Mutating a minibinder against a DUF1905 domain-containing protein

The target is a DUF1905 domain-containing protein from an Acidimicrobiia bacterium.

Target sequence: MTDRDGGAGYSFSGRLFQTETEAAWVFVGLPAEAADEIAEATTPGRGFGSIRVTARIGSTEWQTSLFPSREFGTYLLPIKRAVRERERIDTGESADVWICLIEQ

Starting binder sequence: QESEEYLELLRQAYNFLRDMYETLKDDADDSPESKKEILRFIIKMALSSGSSEFEKFAEKLIKAFEEEQ

Predicted starting complex, target first:
Amino acid sequence: MTDRDGGAGYSFSGRLFQTETEAAWVFVGLPAEAADEIAEATTPGRGFGSIRVTARIGSTEWQTSLFPSREFGTYLLPIKRAVRERERIDTGESADVWICLIEQ
Amino acid sequence: QESEEYLELLRQAYNFLRDMYETLKDDADDSPESKKEILRFIIKMALSSGSSEFEKFAEKLIKAFEEEQ
């Protein structure tokens, strides 16, 4: 499905999940291969903070950041409400996601 | 030389905090309770980032917020 060499974009399918908080924030986790590619393409082996990306689902493209999470063992990509409303997707569904690094 | 390293760490921390806040704020109401929940979640994510330097920075932010009151 996804095959990325040299830093183009990276595509994956991920399942949307929400936090257990009162405000239900929604994320998708990067699969391990995508997370490894992203970590390698930015600051080698550091994983300090967010990594800015352009993300796309369906016809909607937006800028956001990946957030490292030791709990999930990967980067988390937030899927904000405006994107979910426009693409008519919700928690529990899977989406085809494209991401591309932005100059940091 | 040391200051340049701190500036880069601070820049990364700022980008993390800014982007996380904007994301969480967008999906929450504008109440004081929601703002506290956002802050709490940001701190949780920072402490689980896997970077000891970033985790130490997050602890300093916690202390600063506690002292503001």
């Amino acid at each position: 499905m996804t095959d990325r060499d040299g830093g183009a974009g990276y595509s994956f399918s991920g399942r949307l999940f929400q936090t257990e908080t009162e405000a239900a924030w929604v994320f998708v986790g990067l699969p391990a291969e995508a997370a490894d590619e992203i970590a390698e393409a930015t600051t080698p082996g550091r994983g300090f903070g967010s990594i800015r990306v352009t993300a796309r689902i369906g016809s909607t493209e937006w800028q956001t950041s990946l957030f490292p999470s030791r709990e999930f063992g990967t980067y988390l990509l937030p899927i904000k409400r405006a994107v979910r409303e426009r693409e008519r997707i919700d928690t529990g569904e899977s989406a085809d996601v494209w991401i591309c690094l932005i100059e940091q | 030389q040391e200051s340049e390293e701190y500036l880069e760490l601070l820049r990364q921390a700022y980008n993390f905090l800014r982007d996380m806040y904007e994301t969480l704020k967008d999906d929450a109401d504008d109440s004081p309770e929601s703002k506290k929940e956002i802050l709490r979640f940001i701190i949780k994510m920072a402490l689980s980032s896997g970077s000891s330097e970033f985790e130490k920075f997050a602890e300093k932010l916690i202390k600063a917020f506690e002292e503001e009151q």

All structures and binding outcomes here are computed predictions, and none comes from an experiment.

F16L/F41L ranks lower than the starting design, which remains the parent. Binder F16, in helix 1, rests on target G49, S50 and F67, while F41, in helix 2, lies against target T19, W25 and F27. Both patches may need a broad aromatic ring, but the mutant cannot be placed reliably on the target, so its contacts are unknown.

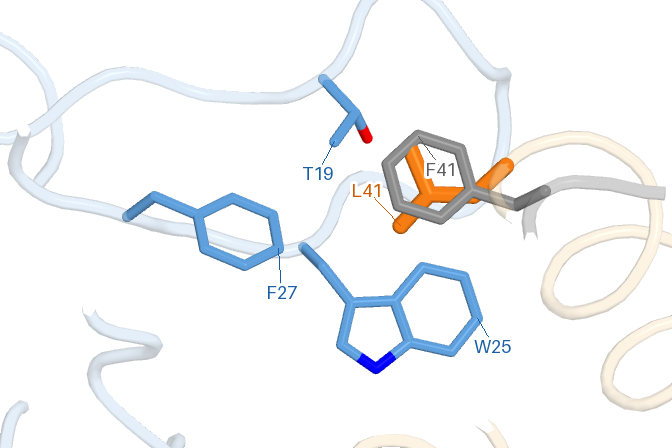
F41L near target T19, W25 and F27, with the old side chain gray, the new one orange and target residues blue. In every panel, a dashed line is a polar contact in that particular model; the description keeps to bonds found in a majority of the models.

With G50D/E55Y, computed binding goes down. Binder loop position 50 only grazes target R70 as either glycine or aspartate. In helix 3, E55 forms a salt bridge with that arginine, whereas tyrosine finds no lasting contact. The lost charge pair is a plausible cost.

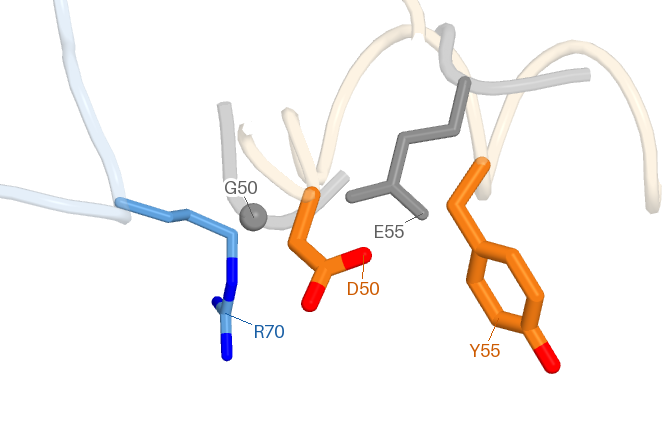
G50D and E55Y near target R70, with the old binder laid onto the new pose.

R18H/F41H is predicted to bind worse. Binder R18 sits near the similarly positive target R52, so replacing it could ease repulsion, but histidine at 41 offers a smaller, more polar ring to target W25 and F27. The pose is again too uncertain to read. Both mutants lacking F41 share this problem, hinting that it anchors the binder.

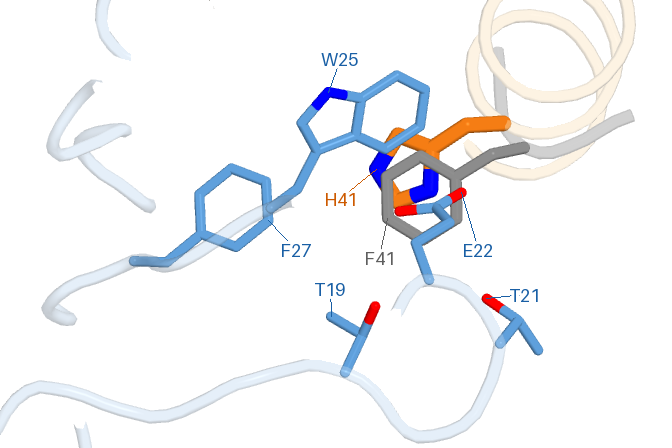
F41H near target T19, T21, E22, W25 and F27.

Predicted affinity increases with N15K/S49T, which becomes the parent. Binder N15 hardly reaches target S50, while the longer lysine hydrogen-bonds to its backbone and side chain, and to target Q104. In the binder loop, threonine adds a methyl group at 49 and turns a glancing contact with target F48 into packing. Either mutation could supply the gain.

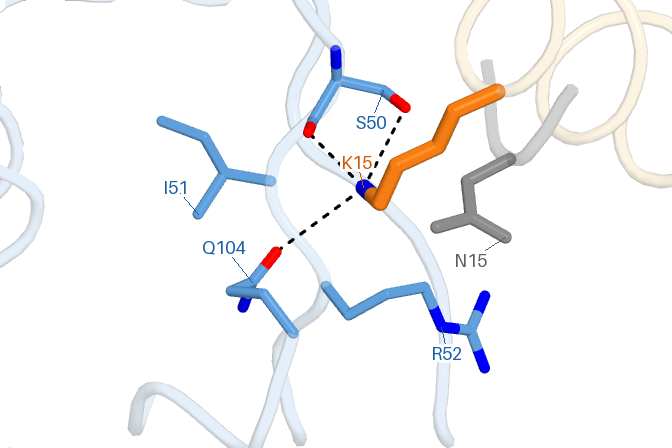
N15K near target S50, I51, R52 and Q104.

S48N/F57Y ranks higher and is carried forward. Binder loop position 48 keeps its backbone-to-backbone hydrogen bond with target R70, and asparagine adds further hydrogen bonding to that residue. Position 57, in helix 3, stays off the target with either ring, while binder F54 gains contact with target G49. The new bonding to R70 is the most direct explanation, though an indirect effect of Y57 is possible.

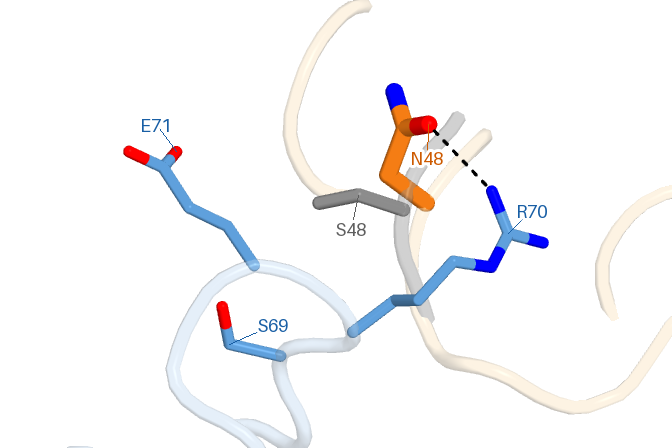
S48N near target S69, R70 and E71.

Computed binding falls sharply with T23L/L24A. Both helix 1 positions keep their packing, 23 on target P78 and 24 on target W25. However, the backbone of 24 loses its hydrogen bond to W25, and binder D27 loses its hydrogen bonds to target R81. A larger side chain beside a smaller one may change how this end of the helix seats.

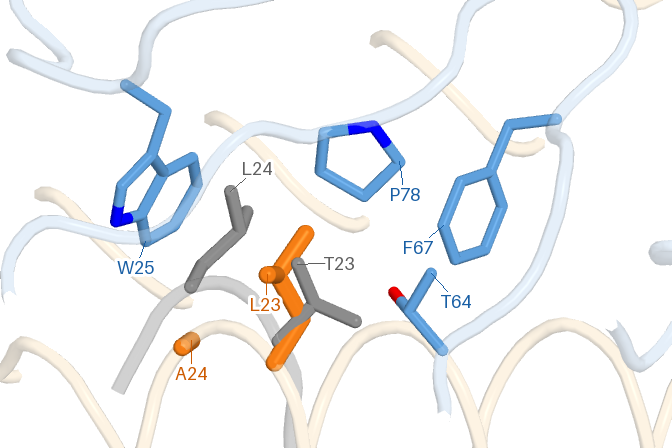
T23L and L24A near target W25, T64, F67 and P78.

E37Y/G50A is less likely to bind, by the model. Binder E37, in helix 2, packs on target T21, E22 and W25 and hydrogen-bonds to the backbone of E22 and A23, despite the like charge of E22. Tyrosine retains only the W25 contact. Binder A50 gains contacts with target F48 and R70, but binder F16 slips off target G49 and S50, suggesting a less favorable fit overall.

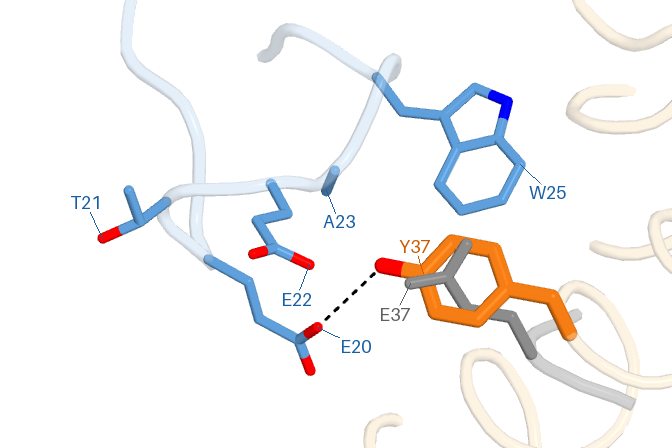
E37Y near target E20, T21, E22, A23 and W25.

L24Y/D26S ranks far lower than the parent. Tyrosine still packs on target W25, yet the backbone hydrogen bond from binder position 24 disappears, as it does with alanine. Serine at 26 gives up a faint contact with target R81. The bulky ring may hold the helix away from its preferred position.

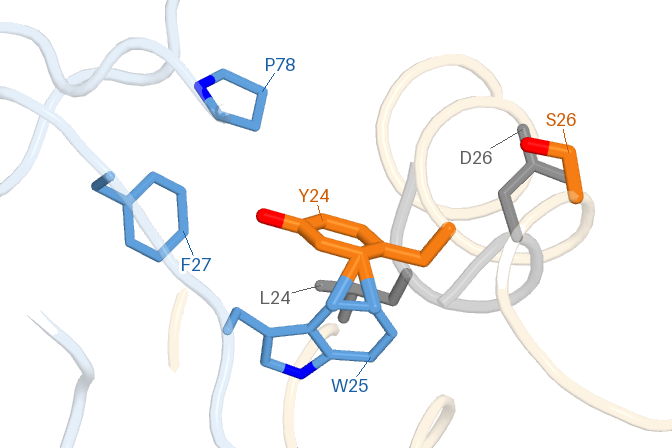
L24Y and D26S near target W25, F27 and P78.

L24Y/A28V also brings a large decrease in predicted affinity. Binder loop position 28 is marginal to the interface as alanine or valine, and Y24 again packs on target W25 without the hydrogen bond. The same drop with different partner mutations points to position 24, where leucine seems the right size to allow both packing and the backbone bond.

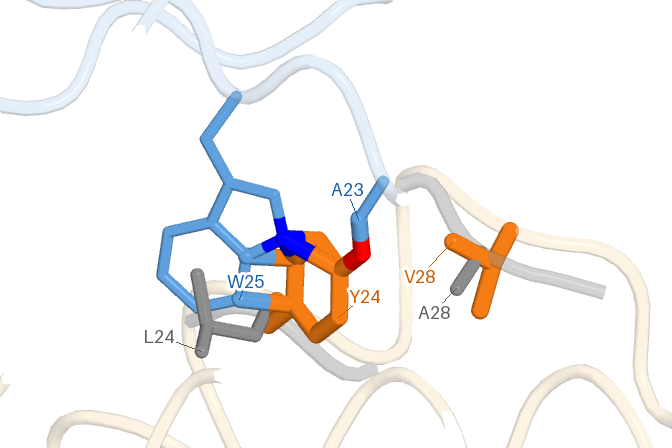
L24Y and A28V near target A23 and W25.

For E5N/E55R, computed binding goes down. Binder position 5 has no persistent contact before or after. At 55, arginine replaces the salt bridge to target R70 with a positive charge facing another, which probably explains the decline.

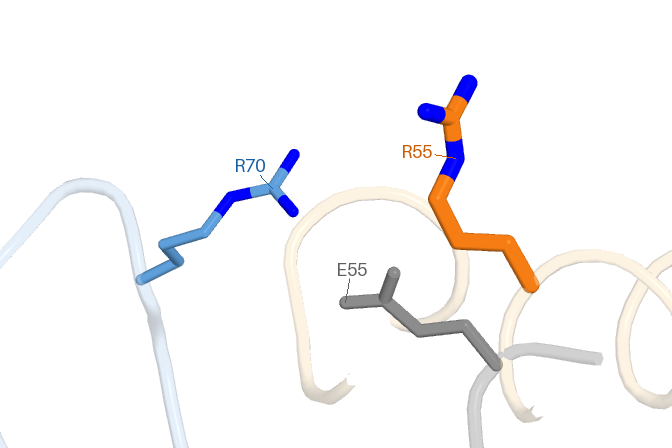
E55R near target R70.

E5A/A13G ranks about level with the parent, which is kept. Neither helix 1 position holds a stable contact with the target in either form. Binder F16 loses target S50 and binder F54 loses target G49, but other contacts appear, so such small rearrangements need not be costly.

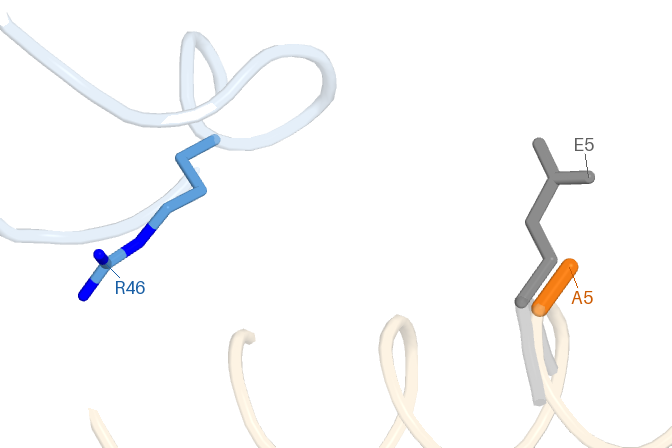
E5A near target R46.

T23A/I38L is predicted to bind better and becomes the parent. Binder A23 packs on target F67 as well as P78, perhaps because a small nonpolar side chain lets helix 1 settle closer. Position 38, in helix 2, stays on target W25. Elsewhere, the backbone of binder D26 gains a hydrogen bond to target R81, and binder R40 gains a salt bridge with target E20, while binder E37 gives up contacts with target E22 and A23. The effects of the two mutations cannot be separated.

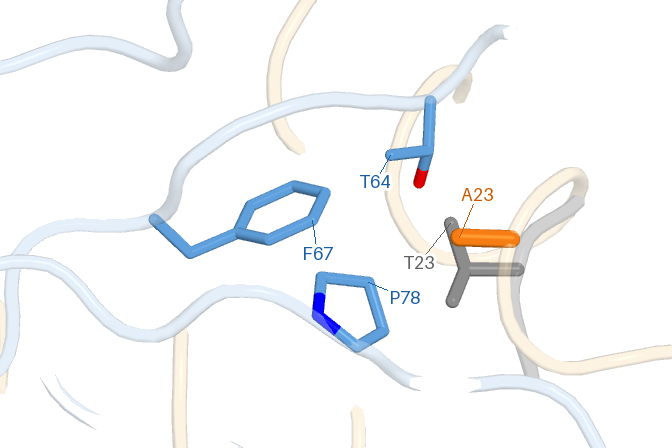
T23A near target T64, F67 and P78.

E4P/Y14Q leaves predicted affinity essentially unchanged and is not kept. Both helix 1 positions lack steady contact with the target, and the interface stays as it was. Proline can disrupt a helix, but is probably tolerated this near the start of the chain.

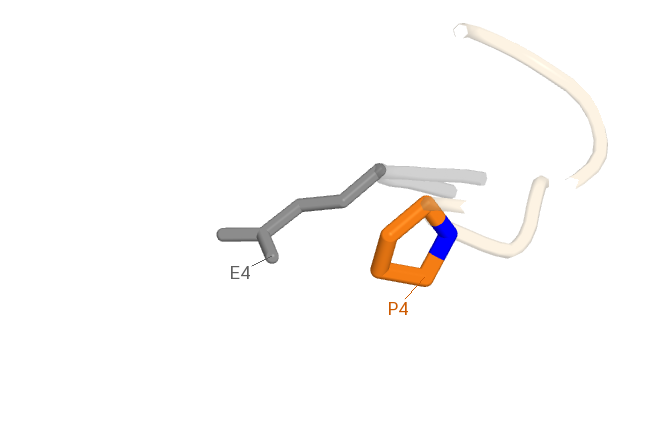
E4P, with no target residue close enough to be drawn.

The model finds M20L/S51A less likely to bind. Binder position 20 still packs on target F67, and alanine in the loop at 51 makes fuller contact with target F48. However, neighboring binder D19 loses its packing and hydrogen bond with target S65. Branched leucine may fit this part of helix 1 less well than flexible methionine.

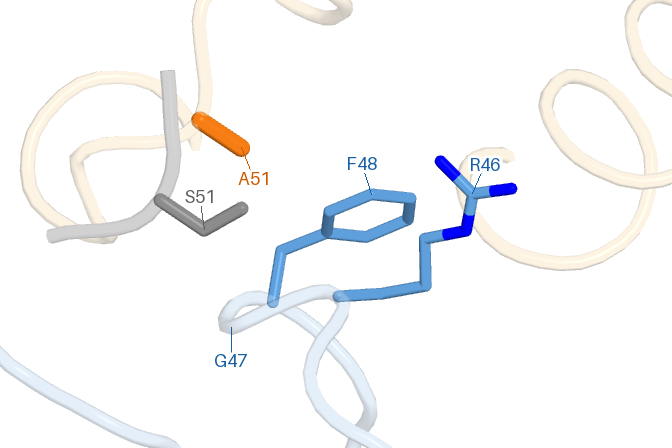
S51A near target R46, G47 and F48.

L47A/F54L ranks lower. Binder position 47, in helix 2, has little contact with the target either way. In helix 3, F54 covers target F48 and G49, whereas leucine reaches only F48. Binder D19 also loses its hydrogen bond to target S65, and binder A23 leaves target P78, so the smaller side chains may shift the whole binder.

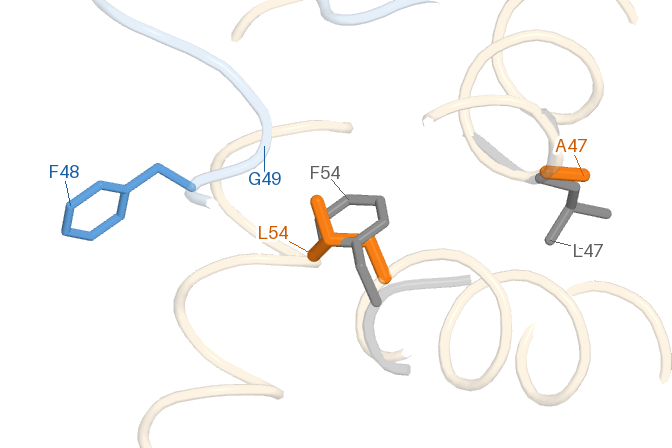
F54L and L47A near target F48 and G49.

Predicted affinity decreases with K15R/E55R. Arginine at 15 keeps the charge of lysine but loses its hydrogen bonds to target S50, and binder F16 leaves target G49 and S50. Binder E55 only brushes target R70 in this parent, but R55 again puts like charges together. Both mutations are plausible contributors.

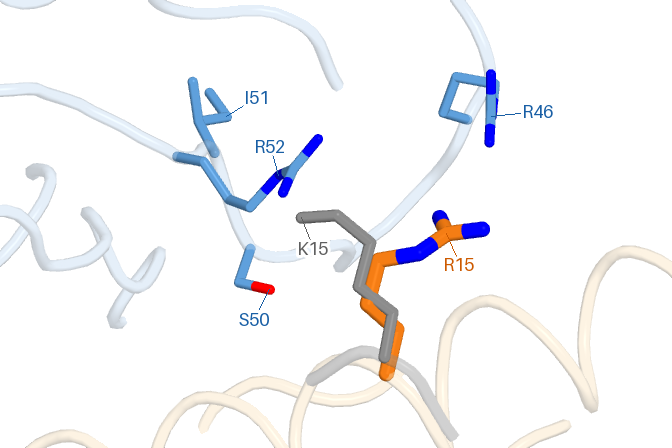
K15R near target R46, S50, I51 and R52.

K44E/F54Y is predicted to bind worse. Binder K44, in helix 2, now forms a salt bridge with target E20, which glutamate cannot make. Tyrosine at 54 keeps target F48 but, like leucine, misses G49, and binder E8 loses its salt bridge with target R46. The charge reversal is a likely cost, though the added hydroxyl may matter too.

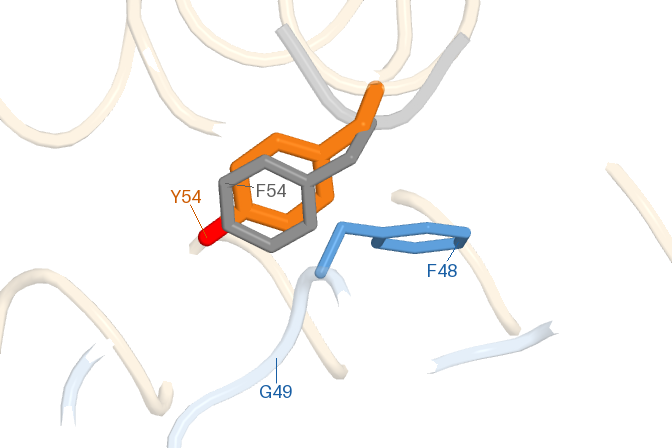
F54Y near target F48 and G49.

The best design carries N15K/T23A/I38L/S48N/S49T/F57Y. It ranks far higher than the start, and its interface is predicted with confidence.

Final binder sequence: QESEEYLELLRQAYKFLRDMYEALKDDADDSPESKKELLRFIIKMALNTGSSEFEKYAEKLIKAFEEEQ

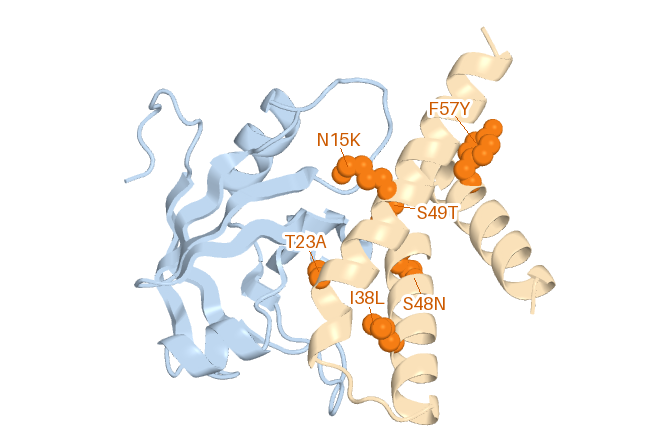
The whole final complex, with the target pale blue, the binder pale orange and side chains that differ from the start as orange spheres.

The predictions favor a binder that covers this target's exposed aromatic residues with closely fitted nonpolar side chains. Binder F16, M20 and a small A23 gather around target F67. Binder L24, L38 and F41 cover target W25, with L24 also making a backbone hydrogen bond, and binder F54 lies over target F48 and G49.

Around these patches, the predictions favor well-placed polar partners: binder K15 and D19 for target S50 and S65, and binder N48 for target R70. Acidic binder E8 and D27 pair with target R46 and R84, and basic binder R40 and K44 pair with target E20.

The clearest thing to avoid is replacing binder L24 with a much smaller or bulkier residue. Mutants that replace the phenylalanines at binder positions 16, 41 or 54, put a positive charge at 55 near target R70, or put a negative charge at 44 near target E20 also rank lower. Since every mutation is tested in a pair, these preferences for single positions remain inferences.